# Reading the interface between a minibinder and a phage minor tail protein

The starting design is a 68-residue minibinder with four helices. It rests on the β-strands of its target, a minor tail protein from an unclassified Caudoviricetes phage.

Target sequence: MRKRAGMRIAADMMNDNSIDEQTSSGLQLEDDFSFLSFRGEKVNGVTSLSITLEYVGSGITATAEGNIGDAIVGFLPEGWWPPEQITSYFGKSDDSDGSFTVQTTGRILLKTMNNNAVLDSGQLVFLAVMWISENN

Starting binder sequence: SEEMIRRLSNSEPFQFFAQFFLKFYRRGRRRGMSDDEIIEEFYRRAGKGLTYDLFKRLSLRYLRRVFQ

Here is the predicted structure of the unmutated complex.
């Protein structure tokens, strides 16, 4: 079957400010994270996500090496999963930051923070990630 | 590409992502790193979902907008 991918690509190039797809719903969270905002956009074959959460758990302390023992944040909605595991940075409401991954199943895990950093109850967590959608 | 770069640069999640890049960039400049060194290091930490070329083009465009 001849796909319309070529025509769609041409149309997307002509529609300079258009977003091919968007979402702000469907994020599933673990109990330790409270929802504040979520935005996903697909633009010209690139998926971009931003998430703001409040941490409401009992605290996470990174080791001197920055390890935090993988904290599950939640799951991205279906249709918004990466084609392979992607690592990116998350920010916090203080000066420290860390890394997180998104698995191909949409699962979001915090992996590291600055050495000896603490994620305290009530702090905000800011996640952002981008990836190229698989071309099929 | 130049059209792809422009469209991505205007997206809401990209602008959110770019705030992390800006924080990292300022830190790198204080350490005496060049723009290229900073962009390459941030790519390794957070940009690997994209090709390096795309990531670099987005980063340079963003820096021009911020520091005109």
């Amino acid at each position: 079957m001849r796909k319309r991918a070529g025509m769609r690509i041409a149309a997307d190039m002509m529609n300079d400010n258009s977003i091919d797809e968007q979402t702000s719903s469907g994020l599933q969270l673990e109990d330790d994270f409270s929802f504040l905002s979520f935005r996903g956009e697909k633009v010209n074959g690139v998926t971009s996500l931003s998430i703001t959460l409040e941490y409401v758990g009992s605290g996470i302390t990174a080791t001197a090496e920055g390890n935090i023992g993988d904290a599950i944040v939640g799951f991205l909605p279906e249709g918004w999963w990466p084609p392979e595991q992607i690592t990116s940075y998350f920010g916090k409401s203080d000066d420290s930051d860390g890394s997180f991954t998104v698995q191909t199943t949409g699962r979001i895990l915090l992996k590291t923070m600055n050495n000896n950093a603490v994620l305290d109850s009530g702090q905000l967590v800011f996640l952002a990630v981008m990836w190229i959608s698989e071309n099929n | 590409s130049e059209e792809m770069i422009r469209r991505l640069s205007n997206s809401e999640p990209f602008q959110f992502f770019a705030q992390f890049f800006l924080k990292f960039y300022r830190r790198g400049r204080r350490r005496g790193m060049s723009d290229d060194e900073i962009i390459e290091e941030f790519y390794r930490r957070a940009g690997k979902g994209l090709t390096y070329d795309l990531f670099k083009r987005l980063s340079l465009r963003y820096l021009r907008r911020v520091f005109q």

Helix 2 supplies most of the interface. Its P13 sits against target R39, E41, S48 and L49, while F14, F16, F17 and F20 cover a patch around target F126, A128 and M130. Binder R7, E12 and R27 form salt bridges with target D20, R39 and D97, respectively. In the loop after helix 3, binder G49 makes a backbone hydrogen bond with target I132, and binder L50 lies on target M130 and W131.

All structures and changes in binding here are predictions, not measurements. Each trial mutates the best design so far and is compared with it.

## Trial 1

Q: What happens with I5L in helix 1 and F17Y and F24M in helix 2?

A: Computed binding goes down. Binder Y17 keeps the phenylalanine's contacts with target A128 and M130 and adds V129, while positions 5 and 24 have no lasting target contact before or after. These contacts do not explain the decline, and the starting design stays.

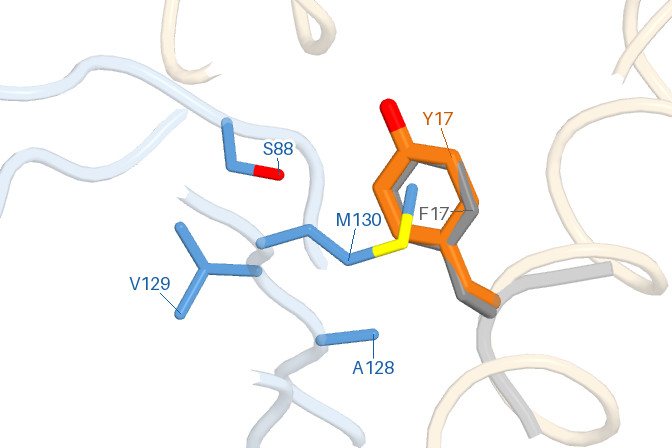
F17Y beside target A128, V129 and M130, with the old side chain gray, the new one orange and target residues blue. Only one of the repeated predictions is pictured each time, with dashes for its possible hydrogen bonds; the text counts only contacts that most of the models share.

## Trial 2

Q: How does the design fare with E3K in helix 1 and E12A, F17E and F24W in helix 2?

A: Computed binding goes down sharply. Binder A12 loses the salt bridge to target R39 and the backbone hydrogen bond to E41. Binder E17 puts a charge against nonpolar target A128 and M130, where shedding water is probably costly. Either could outweigh the new packing of binder W24 on target Y89. Binder K3 stays clear of the target.

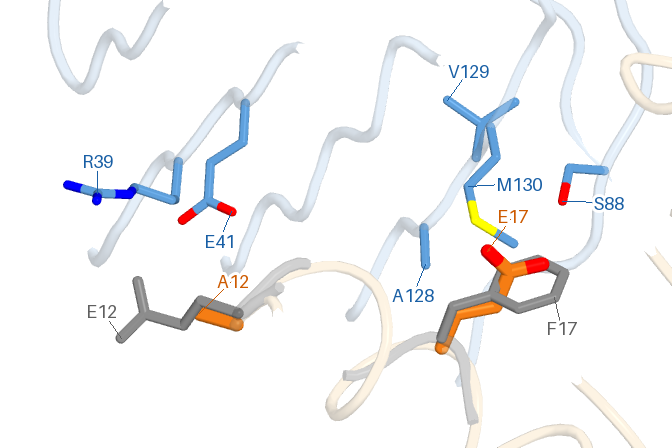
F17E and E12A with target R39, E41, A128 and M130.

## Trial 3

Q: What does K23N, in helix 2, do alone?

A: It is expected to hurt. The binder's lysine only grazes target D95 and D97, and asparagine makes no lasting contact. A long, positive side chain probably suits this acidic patch even without a firm salt bridge.

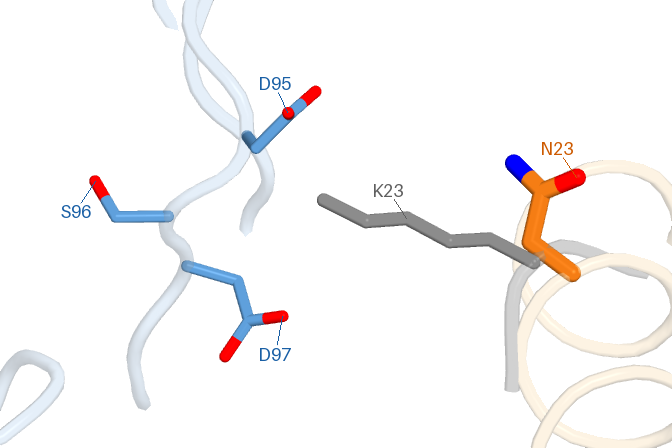
K23N near target D95, S96 and D97.

## Trial 4

Q: What is the effect of S59M in helix 4?

A: Computed binding goes up, and S59M is carried forward. Neither side chain has a steady target contact, although binder S11 gains a hydrogen bond to target E41. Methionine favors helices more than serine does, so it may steady the fold, but the contacts offer no direct explanation.

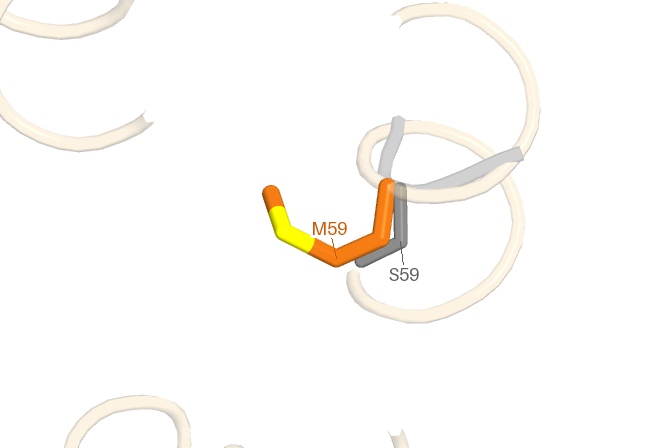
S59M, with no target residue close enough to be drawn.

## Trial 5

Q: What follows from N10L in helix 1, F14Q and F16M in helix 2, and L50P in the loop?

A: Computed binding goes down steeply, and the binder can no longer be placed reliably. Beforehand, binder N10 hydrogen-bonds to target N17, binder F16 lies on target S50, F126 and A128, and binder F14 and L50 both cover target M130. A polar glutamine and a backbone-restricting proline could disrupt that cover, though no mutation can be singled out.

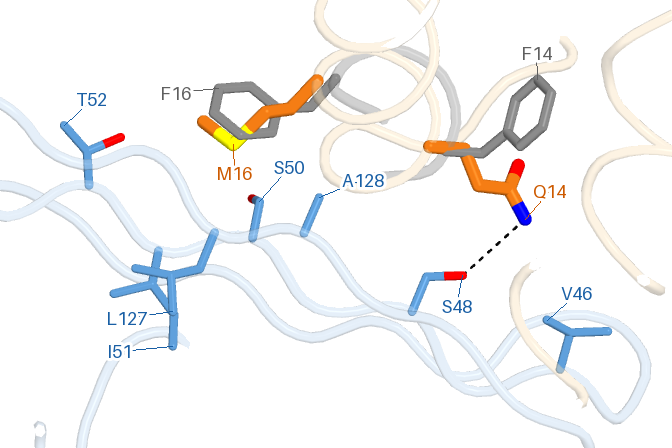
F16M and F14Q with target V46, S48, S50 and A128.

## Trial 6

Q: Does L50M, in the loop, change anything by itself?

A: Computed binding goes down. The binder's leucine touches target V46, M130 and W131, whereas methionine keeps M130 and trades the others for I132. Both are hydrophobic, so leucine's branched shape probably fits better. A new salt bridge from binder K23 to target D97 does not make up the difference.

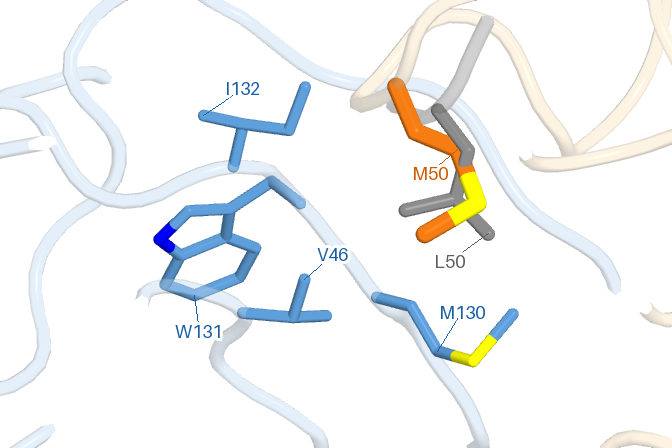
L50M among target V46, M130, W131 and I132.

## Trial 7

Q: What about R6Q in helix 1, E12P and F20M in helix 2, and G49L in the loop?

A: The set is expected to hurt badly, and it leaves the binder's position uncertain. It removes the charges that pair binder R6 with target D16 and binder E12 with target R39. It also replaces the ring lying on target Y89, F126 and A128, and the glycine bonded to target I132. Their separate effects are unknown.

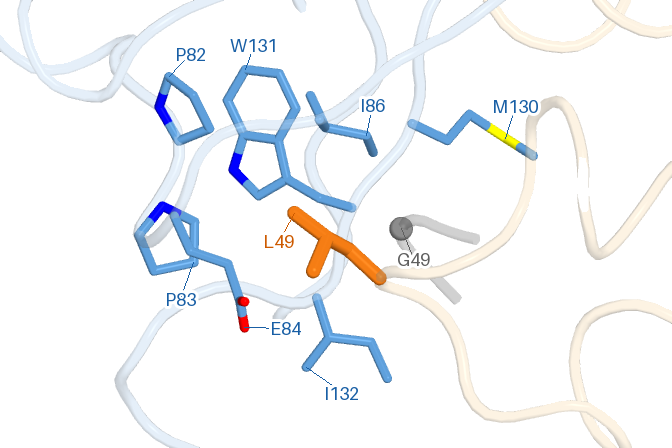
G49L near target I86, M130, W131 and I132.

## Trial 8

Q: How do F16M, Q19R and F24M, all in helix 2, turn out?

A: Computed binding goes up, and all three are kept. Binder M16 preserves the packing on target S50, F126 and A128, binder M24 newly reaches target Y89, and R19 has no lasting contact. Binder F20 also extends to target F90 and G91. Flexible methionines may let the helix settle more snugly, offsetting lost hydrogen bonds to target S18 and E41. F16M and F24M each appeared in an earlier losing set, so a group's result is no verdict on its members.

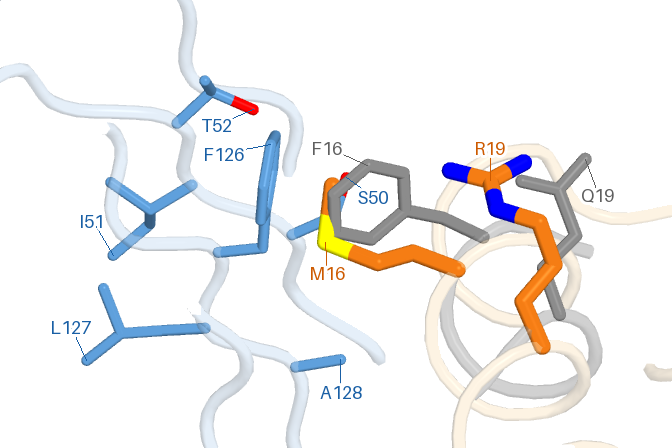
F16M and Q19R with target S50, T52, F126 and A128.

## Trial 9

Q: What comes of P13I, F17Y and K23M in helix 2 with R45Q in helix 3?

A: Together they are expected to hurt. Binder I13 keeps proline's contacts and adds target G40, Y17 adds target V129, and Q45 settles on target Y89. However, binder M23 merely rests against target D97, losing lysine's salt bridge there and its hydrogen bond to the D95 backbone. That loss fits trial 3, though replacing the proline may matter too.

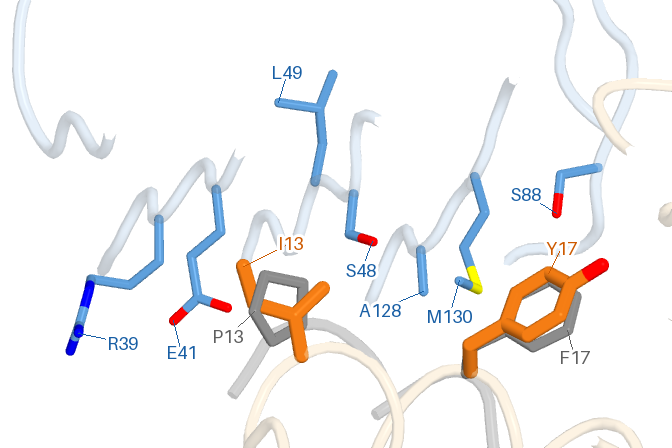
P13I and F17Y with target R39, E41, S48, A128 and M130.

## Trial 10

Q: What happens with E3D and M4F in helix 1, R27L in helix 2 and G49T in the loop?

A: Computed binding goes down by a wide margin. Binder L27 loses arginine's bonds to target D95 and D97, while D3 is clear of the target. Binder F4 spreads onto target V43 and V46, but binder R7 and L8 lose V43. Binder T49 keeps the bond to target I132 and adds contacts with E84, I86, M130 and W131. The larger side chains may displace their neighbors, so added contacts need not mean a better fit.

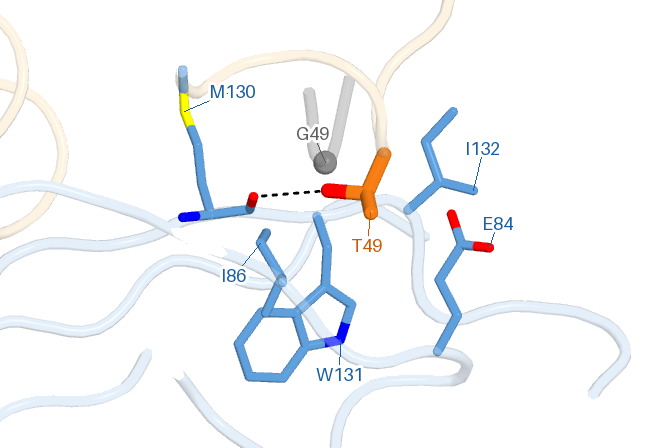
G49T beside target E84, I86, M130, W131 and I132.

## Trial 11

Q: How does the design respond to P13T in helix 2, R45A in helix 3, G49F in the loop and L54M in helix 4?

A: A large drop in computed binding follows. Binder F49 loses the backbone bond to target I132 and lies on M130 and W131, which binder L50 no longer touches. The ring plausibly pushes the loop out of place. Binder T13 gains hydrogen bonds to target E41 and S48, A45 touches target Y89, and M54 makes no steady contact. No mutation is isolated here.

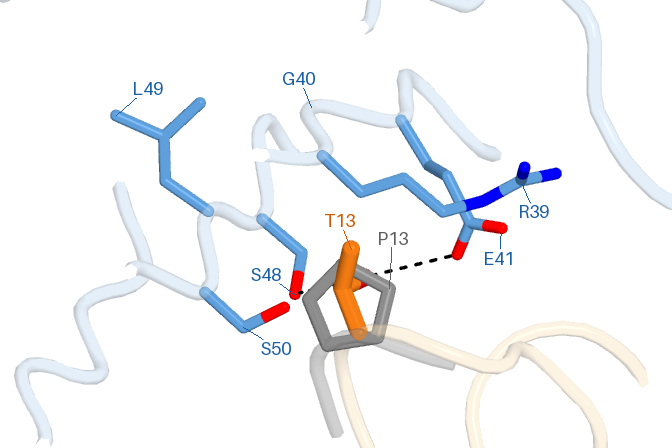
P13T with target R39, G40, E41, S48, L49 and S50.

## Trial 12

Q: What does F20M, in helix 2, do alone?

A: Computed binding is about unchanged, and the best design so far keeps F20. Methionine holds on to target Y89 and F90 but loses G91, F126 and A128. This suggests that a sizeable hydrophobic side chain can serve here without a ring.

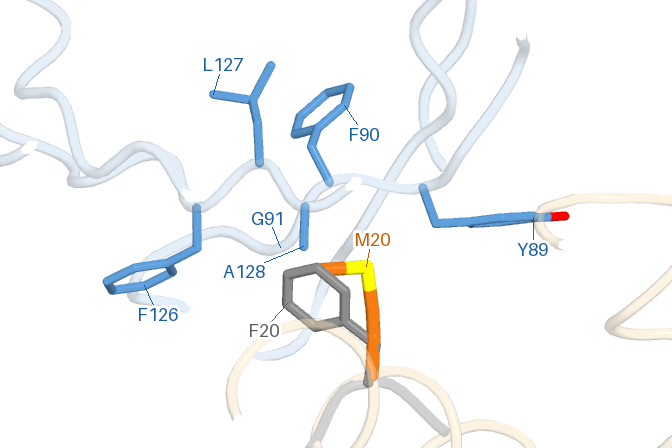
F20M among target Y89, F90, G91, F126 and A128.

## Trial 13

Q: What results from F17Y in helix 2 with F55L, L60E and F67Y in helix 4?

A: The set is expected to help, and all four are carried forward. Binder Y17 adds target V129 to its packing on A128 and M130. Elsewhere, binder A46 reaches target Y89, and binder R27 loses its salt bridge to target D97. The helix 4 positions have no steady target contact and may act through the fold. F17Y made the same contacts in losing trials 1 and 9, so it cannot take the credit alone.

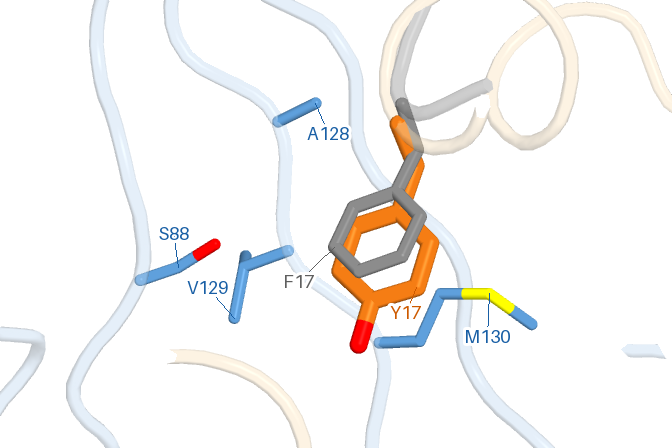
F17Y with target S88, A128, V129 and M130.

## Trial 14

Q: What about M16Q and F20M in helix 2 with T51M in the loop?

A: Computed binding goes down. Binder Q16 keeps its packing and adds hydrogen bonds to target T52 and the backbones of I51 and L127. Binder M20 loses target F126 and A128, while M51 rests on target I132. Since F20M alone was about neutral, one possibility is that glutamine's new bonds do not repay the cost of burying a polar group.

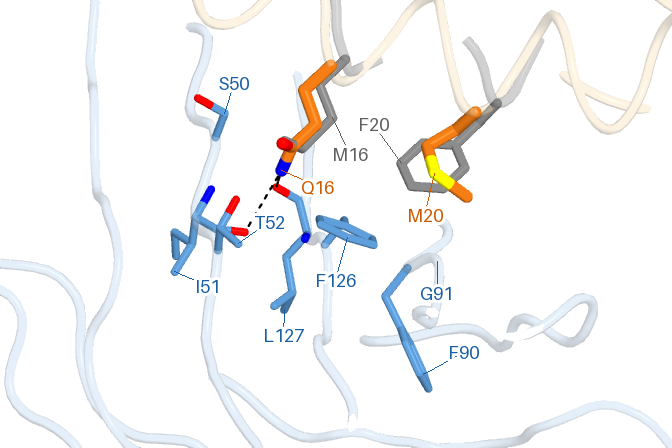
M16Q and F20M with target S50, I51, T52, F90 and F126.

## Trial 15

Q: What is the effect of P13Q in helix 2 with the loop mutations S11R and A46Y?

A: The trio is expected to hurt. Binder R11 pairs with target E41 but brings a positive charge near R39. Binder Q13 hydrogen-bonds to target R39, S48 and S50 yet loses L49, and binder E12 loses its salt bridge to target R39. Binder Y46 touches target S88 and Y89, as alanine does. The rearrangement around target R39 is a plausible cause.

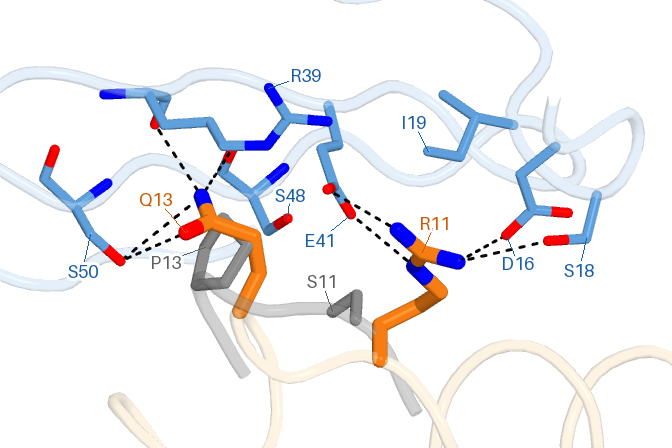
P13Q and S11R with target I19, R39, E41, S48 and S50.

## Trial 16

Q: How do R6T and L8M in helix 1 fare with P13K in helix 2?

A: Computed binding goes down sharply. Binder K13 pairs with target E41 but sits near the like charge of R39 and loses L49. Binder M8 loses target V43, binder R7 loses its salt bridge to target D20, and T6 has no lasting contact. The damage could come from either helix.

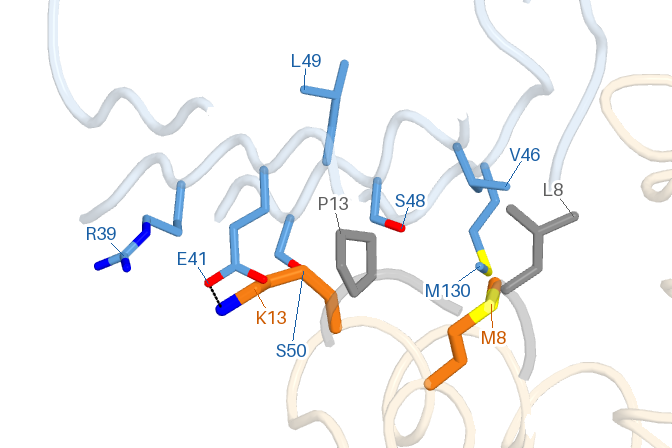
P13K and L8M with target R39, E41, V46 and S48.

## Trial 17

Q: What does P13K do by itself?

A: It is expected to hurt greatly. Despite a salt bridge to target E41, lysine loses L49, and neighboring binder E12 loses its salt bridge to target R39. Proline's compact, rigid ring probably both fits this site and sets up the start of helix 2. That reading also agrees with the losing sets containing isoleucine, threonine or glutamine here.

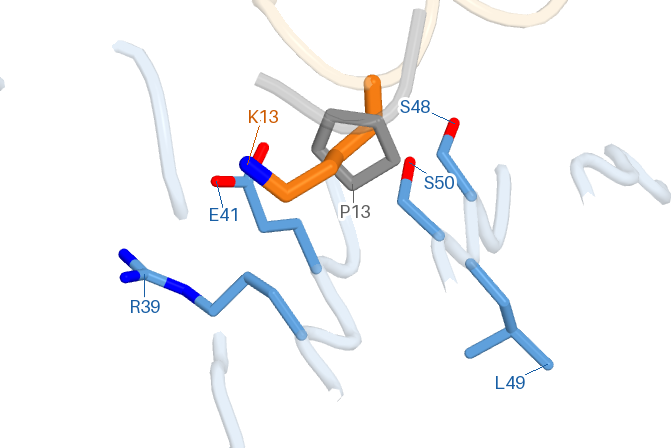
P13K against target R39, E41, S48, L49 and S50.

## Trial 18

Q: What happens when P13K comes with E3Y and R7N in helix 1?

A: Computed binding again goes down steeply. Binder K13 and E12 shift much as in trial 17. Binder N7 loses arginine's bonds to target S18, D20 and N44, and binder Y3 only brushes target N15 and N44. P13K alone produces a large drop, so the cost of R7N remains unclear.

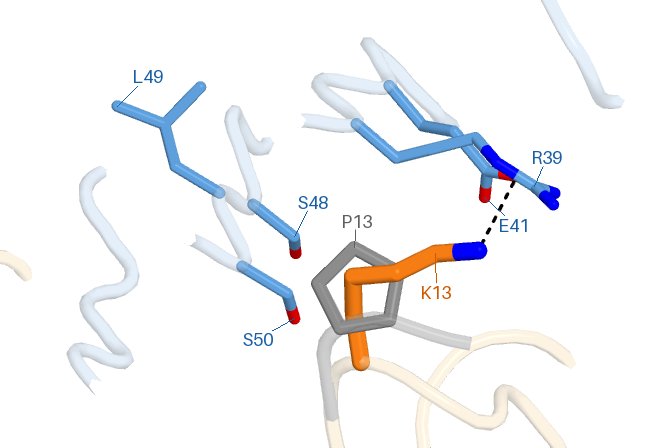
P13K with target R39, E41, S48, L49 and S50.

## Trial 19

Q: What does the loop mutation A46Y do alone?

A: Computed binding holds roughly level, and the mutation is not kept. Tyrosine touches target S88 and Y89, as alanine does, while binder M24 and F42 lose Y89 and binder R27 regains its salt bridge to target D97. The ring seems to redistribute packing without improving it.

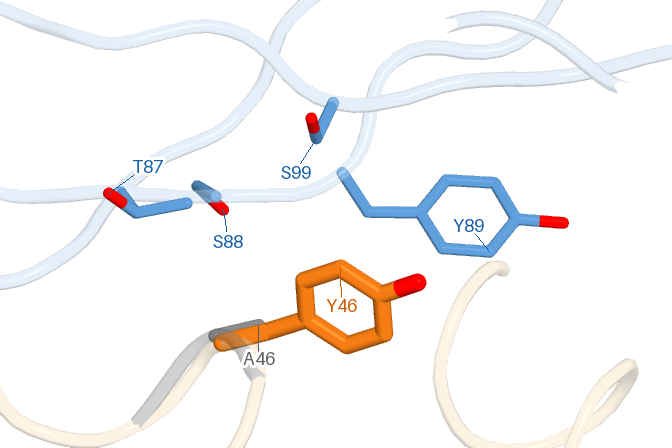
A46Y near target T87, S88 and Y89.

## The final design

The best design overall comes from trial 13 and carries F16M, F17Y, Q19R, F24M, F55L, S59M, L60E and F67Y. Its computed binding is far better than the starting design's, and its interface is predicted with confidence.

Final binder sequence: SEEMIRRLSNSEPFQMYARFFLKMYRRGRRRGMSDDEIIEEFYRRAGKGLTYDLLKRLMERYLRRVYQ

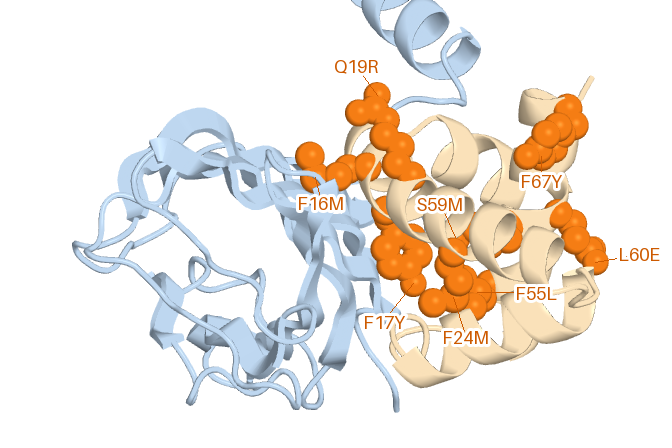
The whole final complex, with the target pale blue, the binder pale orange and side chains that differ from the start as orange spheres.

## What this target wants from a binder

The predictions favor a largely hydrophobic face on helix 2. Binder F14, M16, Y17 and F20 cover the strand from target F126 to M130, while F20, M24, F42 and A46 gather around target Y89. Methionine is tolerated at position 20 and tyrosine at 46, with no predicted gain. Sets placing glutamine or glutamate at 14, 16 or 17 all fare worse.

They also favor proline at binder position 13, against target R39, E41 and S48 to S50, and disfavor lysine there. In the loop, they favor leucine at 50 on target M130 and W131, and a glycine at 49 bonded to the backbone of target I132, though G49 is only changed alongside other mutations.

Around this core, the favored charges complement the target's: binder K23 by target D95 and D97 and, on weaker evidence, binder E12 by target R39 and binder R7 by target D20. Avoid trading these, or a snug fit, merely for extra contacts. Helix 4 is also worth exploring, since a mutation there can raise computed binding without touching the target.